Target, anti-sigma F factor from Fusobacteriaceae: MRPNEVKITVSSSLENLSLIRAMVKTYLELHQVSQRDVFQLLSVVDELSTNVVEHGYEYRPGDIILEIQKSNDIIRLIVEDNGVGFDEEKLSKEEGGMGLFIARTIADDFKIEKKLNGTLFRVEKKVKEAE

Starting nanobody, numbered sequentially along the chain: ELQLVESGGGLVQAGGSLTVSCAASGFTLSEFILHWSRQAPGKERELVATISPEGRNYYADTVKGRFTISRDNAKNTLYLQMNSLKPEDTAMYYCARIDLGWKQTVYWGQGTQVTVSG

In silico complex, binder last:
Amino acid sequence: MRPNEVKITVSSSLENLSLIRAMVKTYLELHQVSQRDVFQLLSVVDELSTNVVEHGYEYRPGDIILEIQKSNDIIRLIVEDNGVGFDEEKLSKEEGGMGLFIARTIADDFKIEKKLNGTLFRVEKKVKEAE
Amino acid sequence: ELQLVESGGGLVQAGGSLTVSCAASGFTLSEFILHWSRQAPGKERELVATISPEGRNYYADTVKGRFTISRDNAKNTLYLQMNSLKPEDTAMYYCARIDLGWKQTVYWGQGTQVTVSG
């Protein structure tokens, strides 16, 4: 059973990242998540989805699959691709290389799962209610 | 005016320890994600450690287990305790504040030099 779960699939492109961000923002606000937590989680979403386009697919065609669910005071976020896989060590050295560090700092739990074809990122964060 | 001032750098022997500090003024340090980065001559700046307002820490693999980020909210100061130093740790060390939102803005200090010899 997946109460309150929302899933979006878009074609991999930088333009379509705005659709992902808009859905996540709306979901978090609908579920009364504090604005501070909304900003933090959107930063995670932006980093992970950009990594899928740039490094997962290397700007080639493919799908970005994002799932989000609030369960009690926990947000669970999954970002998935079927691309070439992910090498975190290589990415940590690139321009602005803060993104994954920031995502790991924001998340209460952060996991990267290598698939036979592609990568799955799992994020959990305890959030506060909006005032 | 917002300021970040690093200090405590210097020359240290391999295997030694050193703590660098970053005094913040113009803002409350514990309200932001903070980090230490370093830049060796001829290299790209790389992240070393981060700390969240909630106190959660994350470290680069190259320093994990040897370095500790912390802050003293009463002194509005960020610290990096560096143990088991290696020549590869030689770099200019910078503290920084990250403003989250749609686009991230980073405010940097001027840096403090750490040189590990031997």
């Amino acid at each position: 059973m997946r109460p309150n779960e929302v899933k979006i699939t878009v074609s991999s492109s930088l333009e379509n990242l705005s659709l992902i961000r808009a859905m996540v923002k709306t979901y978090l606000e609908l579920h009364q998540v504090s604005q501070r937590d909304v900003f933090q989680l959107l930063s995670v979403v932006d980093e992970l989805s950009t990594n899928v386009v740039e490094h997962g697919y290397e700007y080639r065609p493919g799908d970005i699959i994002l799932e989000i669910q609030k369960s009690n005071d926990i947000i669970r976020l999954i970002v998935e691709d079927n691309g070439v896989g992910f090498d975190e060590e290589k990415l940590s050295k690139e321009e602005g290389g803060m993104g994954l560090f920031i995502a790991r700092t924001i998340a209460d739990d952060f996991k990267i799962e290598k698939k036979l074809n592609g990568t799955l990122f799992r994020v959990e964060k305890k959030v506060k209610e909006a005032e | 005016e917002l300021q970040l001032v690093e200090s405590g750098g210097g020359l240290v022997q391999a295997g030694g320890s050193l703590t660098v500090s970053c005094a913040a003024s113009g803002f409350t340090l514990s309200e932001f994600i903070l980090h230490w980065s370093r830049q060796a001559p001829g290299k790209e700046r790389e992240l070393v450690a981060t700390i969240s307002p909630e106190g959660r820490n994350y470290y680069a693999d190259t320093v994990k287990g040897r370095f500790t980020i912390s802050r003293d909210n009463a002194k509005n100061t960020l610290y990096l305790q560096m143990n088991s130093l290696k020549p590869e740790d030689t770099a200019m060390y910078y503290c920084a504040r990250i403003d989250l939102g749609w686009k991230q803005t980073v405010y940097w200090g001027q840096g403090t030099q750490v040189t590990v010899s031997g």

All structures and binding effects described here were computed, and none was measured.

## Trial 1: Ser52→Gly

Ser52 in the binder's CDR2 only grazed the target's Thr105. When Ser52→Gly was introduced into the starting design, the first parent, predicted binding was weakened, and the replacement was dropped. The variant could not be placed reliably on the target; glycine may have made the loop too flexible.

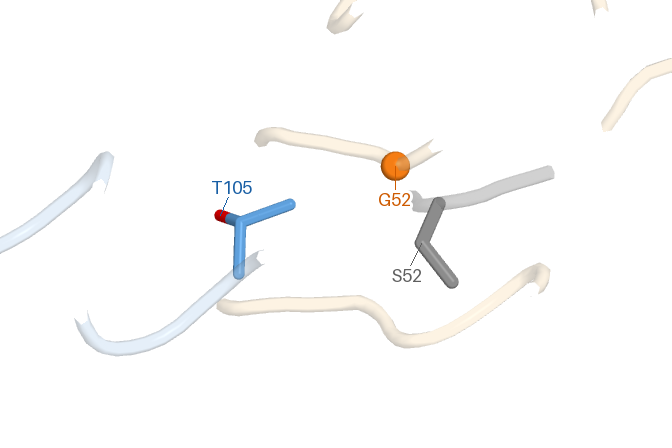
Ser52→Gly near target Thr105, with the old side chain gray, the new one orange and the target's residues blue. Dashes in these pictures mark polar contacts in a single prediction; a bond that most other predictions lack is treated as absent in the text.

## Trial 2: Arg56→Lys

Arg56 in CDR2 formed a salt bridge with the target's Asp108, hydrogen-bonded to its Thr105 backbone and lay near its like-charged Lys125. Against the parent, the Arg56→Lys variant won on predicted affinity and became the new parent. Lysine kept both charged neighbors but bonded to the target's Ile106 backbone instead, while binder Leu100 reached target Phe39. The smaller cation may have fitted this spot more comfortably.

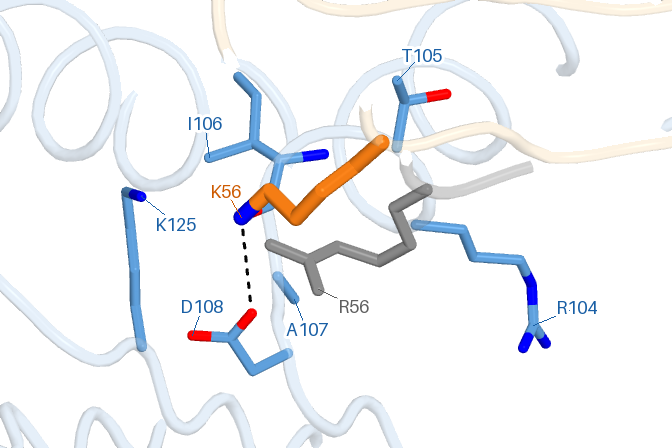
Arg56→Lys with target Arg104 through Asp108 and Lys125.

## Trial 3: Tyr58→Met

Tyr58 in CDR2 rested against the target's Phe101 and Arg104. After Tyr58→Met, the binder was predicted to hold on about as tightly as the parent, which was retained. Methionine kept both contacts and added target Thr105, while binder Lys56 changed backbone partners and lost its salt bridge. Gains and losses may have cancelled.

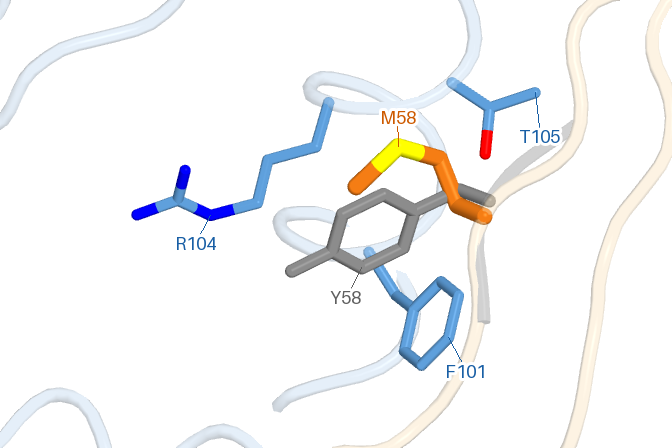
Tyr58→Met with target Phe101, Arg104 and Thr105.

## Trial 4: Tyr58→Asn

The same tyrosine, lying against target Phe101 and Arg104, became a small amide. With Tyr58→Asn in the parent, predicted binding improved, and the replacement was carried forward. Asparagine gave up Arg104 but contacted the target's Phe101 and Thr105 and hydrogen-bonded to the Phe101 backbone. That bond may have helped, as may new packing between binder Ile33 and target Ile102.

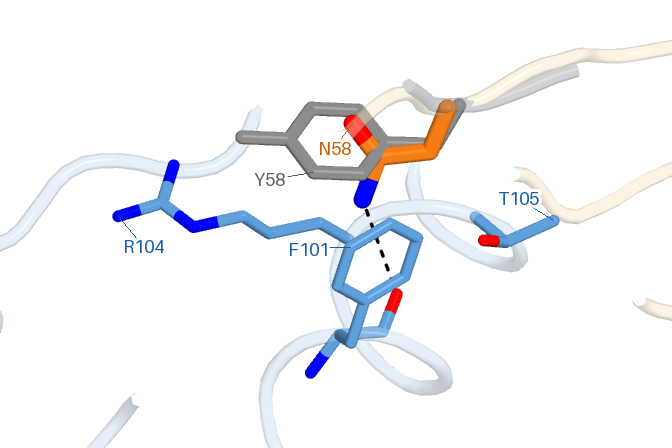
Tyr58→Asn with target Phe101, Arg104 and Thr105.

## Trial 5: Trp102→Glu and Gln104→Met

In CDR3, Trp102 leaned on the target's Arg21, and Gln104 brushed the target's Ile102. The double variant beat the parent on predicted affinity and replaced it. Glu102 only skimmed target Arg21 and Asp46, whereas Met104 settled against target Met98 and Ile102. Better cover of this hydrophobic patch is a plausible cause, but neither replacement was tested alone.

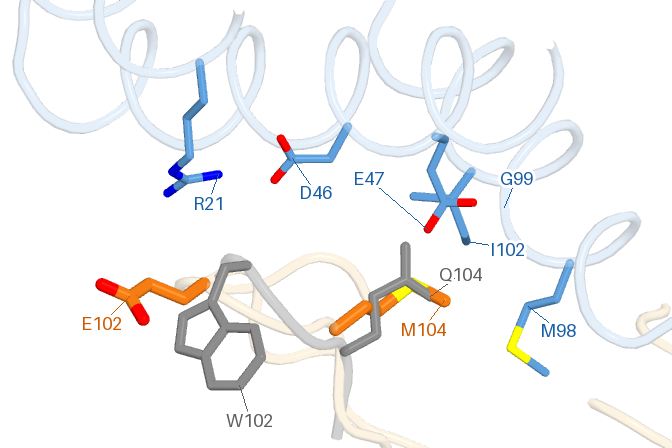
Trp102→Glu and Gln104→Met with target Arg21, Asp46, Met98 and Ile102.

## Trial 6: Pro53→Asp and Glu102→Tyr

Pro53 in CDR2 lay against target Arg36, and Glu102 in CDR3 lightly touched target Arg21 and Asp46. After both replacements, the binder's modelled grip was about that of the parent, and neither was kept. Asp53 gained a salt bridge to Arg36 and a hydrogen bond to target Gln40, while Tyr102 grazed Asp46. The new polar bonds may only have repaid the cost of shedding water.

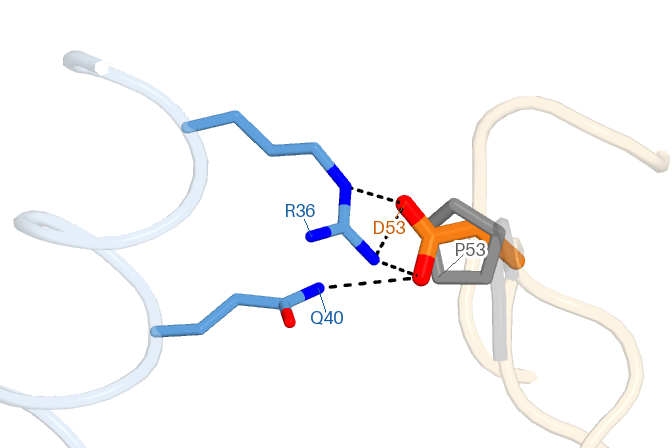
Pro53→Asp with target Arg36 and Gln40.

## Trial 7: Ile33→Trp and Thr50→Tyr

Ile33 in CDR1 contacted target Ile102 and Ile106. Thr50 in CDR2 sat against target Phe101 and Thr105, hydrogen-bonding to the latter. When both replacements entered the parent, predicted binding was greatly weakened, and the pair was discarded. No dependable bound structure emerged; two large rings probably crowded the target's helix.

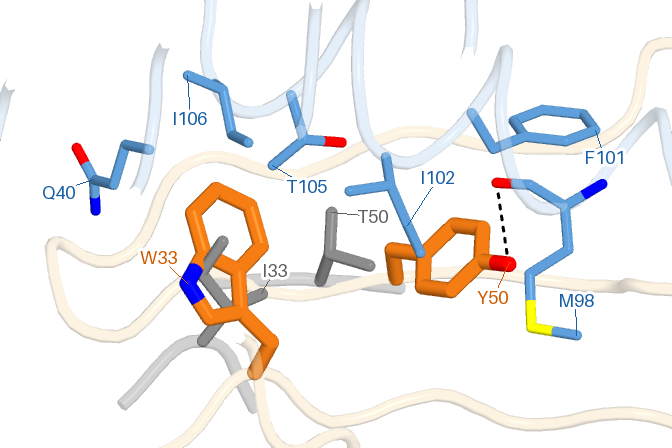
Ile33→Trp and Thr50→Tyr with target Phe101, Ile102, Thr105 and Ile106.

## Trial 8: Ile51→Val

Ile51 in CDR2 made only marginal contact with target Thr105. Against the parent, the Ile51→Val variant tied on predicted affinity and was not adopted. Valine's contact was equally faint, suggesting that this side chain contributed little directly.

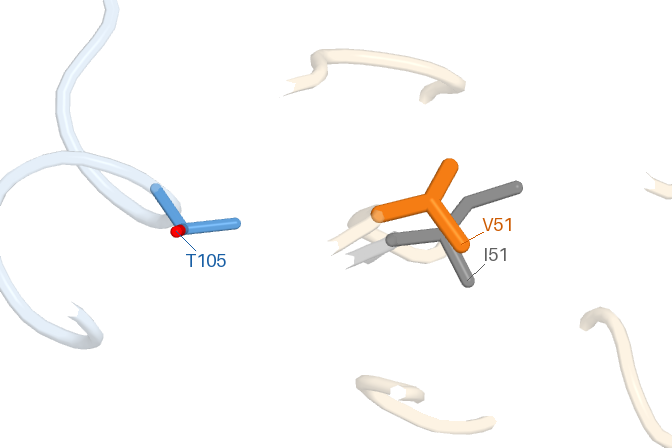
Ile51→Val with target Thr105.

## Trial 9: Asn58→Trp

Binder Asn58 touched the target's Phe101 and Thr105 and bonded to the Phe101 backbone. After Asn58→Trp, the binder was expected to hold on far more loosely than the parent, so asparagine stayed. The complex could not be modelled with confidence. Since tyrosine had fitted here, the larger double ring may have exceeded the available room.

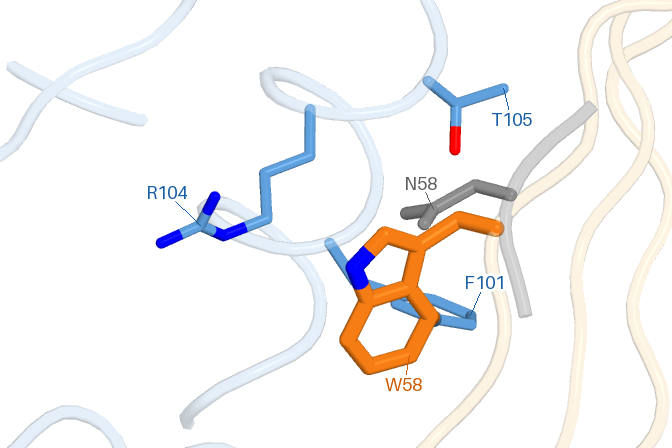
Asn58→Trp with target Phe101, Arg104 and Thr105.

## Trial 10: Ile51→Ser and Leu100→His

Binder Ile51 grazed target Thr105, and Leu100 in CDR3 rested on target Gln40. Introducing both replacements weakened predicted binding, and the parent stood. Ser51 still grazed Thr105, while His100 contacted the target's Phe39 and Gln40 and hydrogen-bonded to its Ser43. However, the binder lost its Lys56 salt bridge, its Asn58 bond and the packing of Met104 on target Met98. Those losses may explain the decline, which could stem from either replacement.

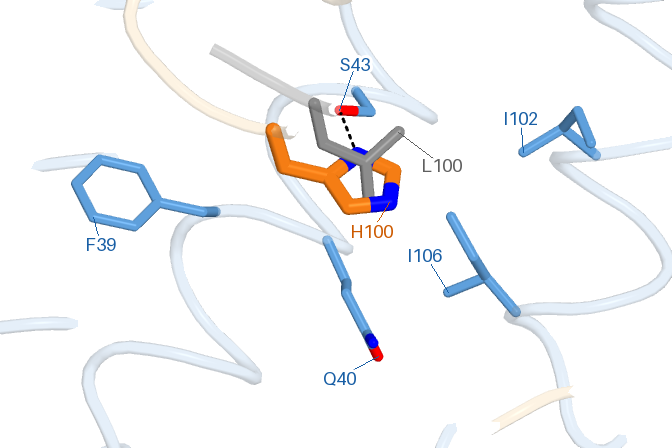
Leu100→His with target Phe39, Gln40 and Ser43.

## Trial 11: Leu100→Phe

Binder Leu100, resting on target Gln40, was next replaced alone. The Leu100→Phe variant tied with the parent on computed affinity and was set aside. The ring spread across the target's Phe39, Gln40, Ser43, Ile102 and Ile106, but binder Lys56 lost its salt bridge, possibly offsetting the wider packing.

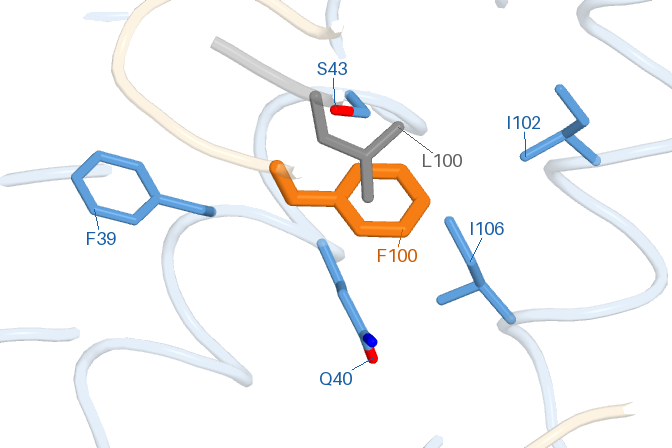
Leu100→Phe with target Phe39, Gln40, Ser43, Ile102 and Ile106.

## Trial 12: Thr50→Tyr

Binder Thr50 was tucked against target Phe101 and Thr105, with a hydrogen bond to Thr105. After Thr50→Tyr alone, the binder was predicted to hold on far more loosely than the parent, and threonine remained. There was no trustworthy bound arrangement, consistent with too little space for a ring. This replacement could by itself account for trial 7, leaving the effect of Ile33→Trp unknown.

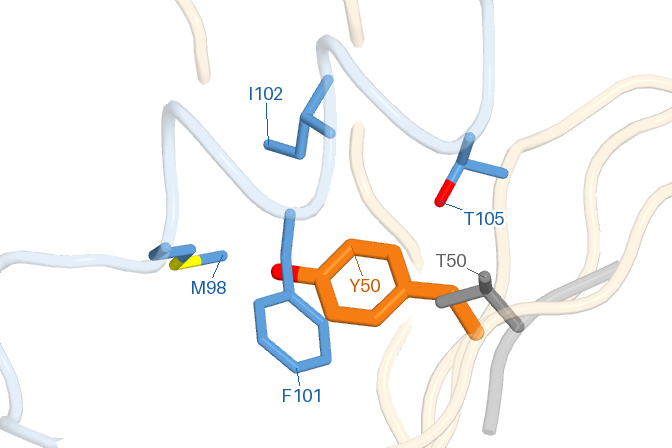
Thr50→Tyr with target Met98, Phe101, Ile102 and Thr105.

## Trial 13: Thr50→Tyr and Asn58→His

Binder Thr50 and Asn58 both contacted the target's Phe101 and Thr105. When the two replacements were made in the parent, predicted binding fell sharply, and both were dropped. Again the binder could not be placed reliably. Histidine evidently did not compensate for Tyr50, and its own effect remained unresolved.

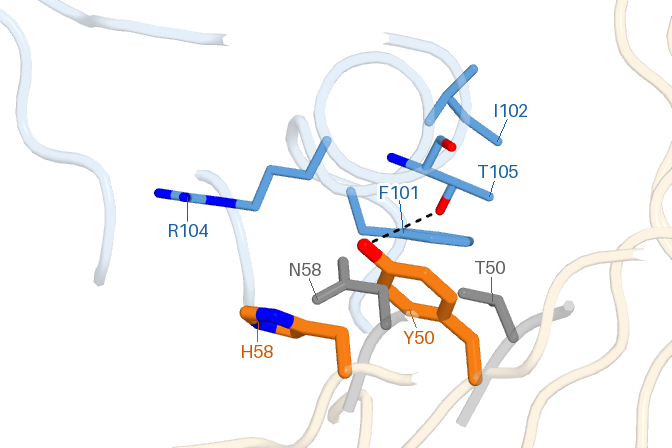
Thr50→Tyr and Asn58→His with target Phe101, Ile102, Arg104 and Thr105.

## Trial 14: Asn58→Tyr

Binder Asn58, bonded to the target's Phe101 backbone and touching its Thr105, was returned to the starting residue. Against the parent, the Asn58→Tyr variant won on predicted affinity and was carried forward. Tyrosine covered target Phe101, Arg104 and Thr105 and hydrogen-bonded to Arg104. Binder His35 reached target Met98, though binder Thr50 lost its hydrogen bond.

This reversed the preference seen in trial 4. The intervening CDR3 replacements may have altered how the binder sat, but the contacts do not fully explain the reversal.

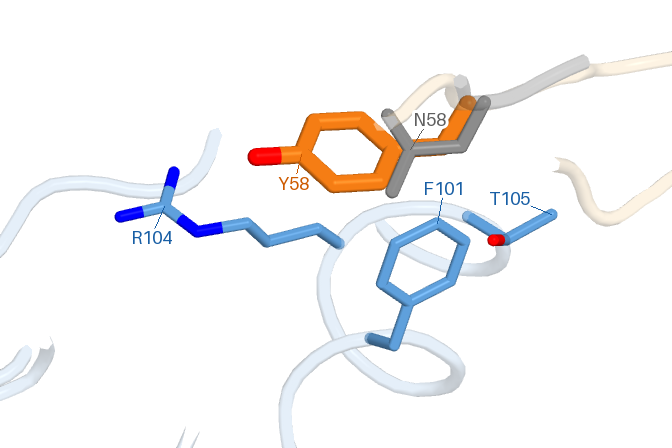
Asn58→Tyr with target Phe101, Arg104 and Thr105.

## Trial 15: Pro53→Tyr

Binder Pro53 lay against target Arg36. After Pro53→Tyr, the modelled hold was about as tight as the parent's, and proline stayed. Tyrosine contacted target Arg36 and Gln40, while binder Glu54 switched its salt bridge from Arg36 to target Lys125, apparently an even trade.

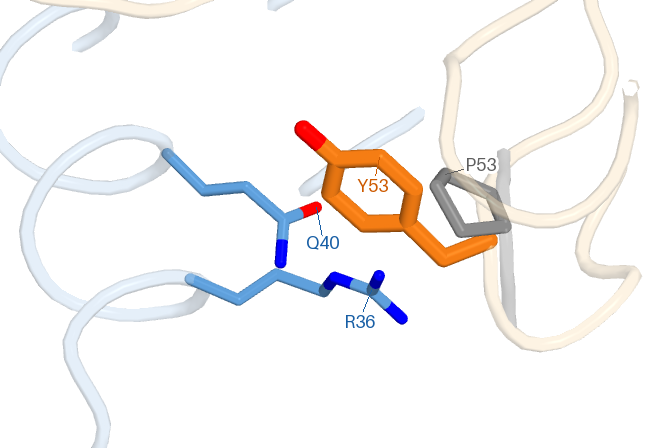
Pro53→Tyr with target Arg36 and Gln40.

## Trial 16: Ile51→Thr and Tyr58→Glu

Binder Ile51 skimmed target Thr105, while binder Tyr58 covered target Phe101, Arg104 and Thr105. With both replacements in the parent, predicted binding was much weaker, and neither was kept. Thr51 remained marginal. Glu58 retained tyrosine's neighbors but lost the hydrogen bond to Arg104 and formed no salt bridge. An unpaired charge against Phe101 was probably costly, although Thr51 may also have contributed.

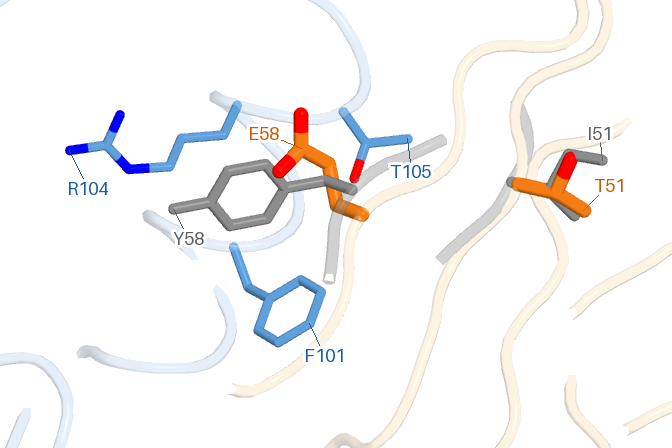
Ile51→Thr and Tyr58→Glu with target Phe101, Arg104 and Thr105.

## Trial 17: Tyr58→Arg

Binder Tyr58 lay on the same patch, hydrogen-bonded to target Arg104. The Tyr58→Arg variant lost heavily to the parent on predicted affinity and was discarded. Arginine still touched the target's Phe101 and Arg104 but brought two positive charges together. The binder shifted, and its Leu100 and Met104 lost contact with target Ser43 and Met98 respectively. Repulsion was the likely cause.

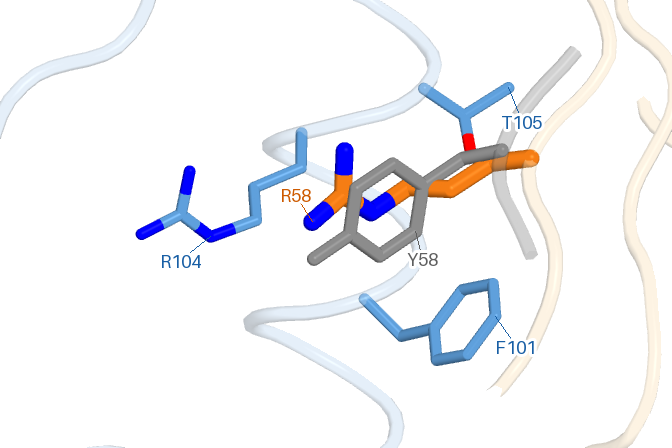
Tyr58→Arg with target Phe101, Arg104 and Thr105.

## Trial 18: Ile33→Val

In this parent, Ile33 in CDR1 only brushed target Ile102 and Ile106. After Ile33→Val, the binder was predicted to hold on about as tightly as the parent, which was retained. Valine packed against Ile102, suggesting that a smaller branched hydrophobic side chain sufficed.

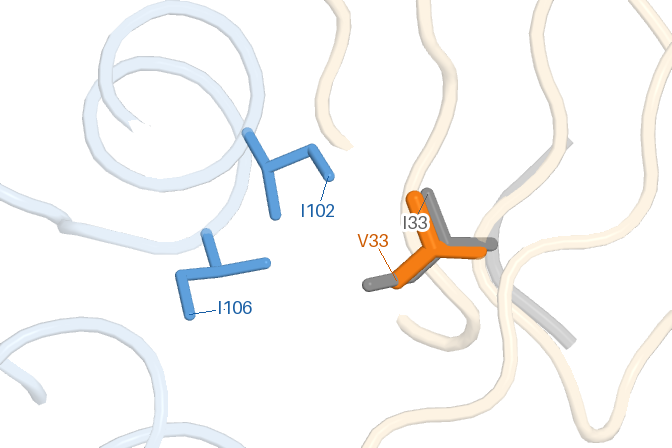
Ile33→Val with target Ile102 and Ile106.

## The highest-ranked design

The design from trial 14 ranked highest, with predicted binding far better than the start's. It carried Arg56→Lys, Trp102→Glu and Gln104→Met, with the original tyrosine at position 58.

Final sequence: ELQLVESGGGLVQAGGSLTVSCAASGFTLSEFILHWSRQAPGKERELVATISPEGKNYYADTVKGRFTISRDNAKNTLYLQMNSLKPEDTAMYYCARIDLGEKMTVYWGQGTQVTVSG

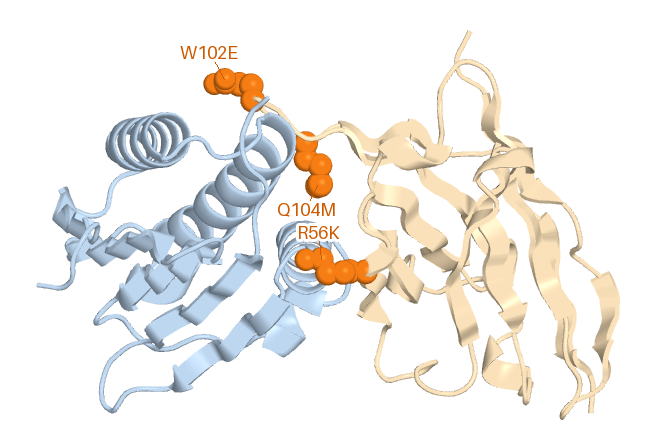
The final complex, with the target pale blue, the binder pale orange and side chains that differ from the start as orange spheres.

## What this target wants

The predictions favored close, uncharged packing along the target helix bearing Met98, Phe101, Ile102 and Thr105. The binder's His35, Leu47, Met104 and Trp108 gathered around target Met98, its Ile98 met target Ile102, and its Leu47, Thr50 and Tyr58 covered target Phe101. Binder position 50 did far better with a small threonine than with tyrosine. Position 58 accepted tyrosine, asparagine or methionine, and the order of the first two depended on the rest of the design.

Around that patch, the predictions favored lysine at binder position 56, paired with target Asp108, and the combination of Glu102 and Met104 in CDR3. Extra contacts from binder positions 53 and 100 brought no predicted gain. The models argued against glycine at binder position 52, tyrosine at 50, and tryptophan or arginine at 58, and against the pairs Ser51 with His100 and Thr51 with Glu58.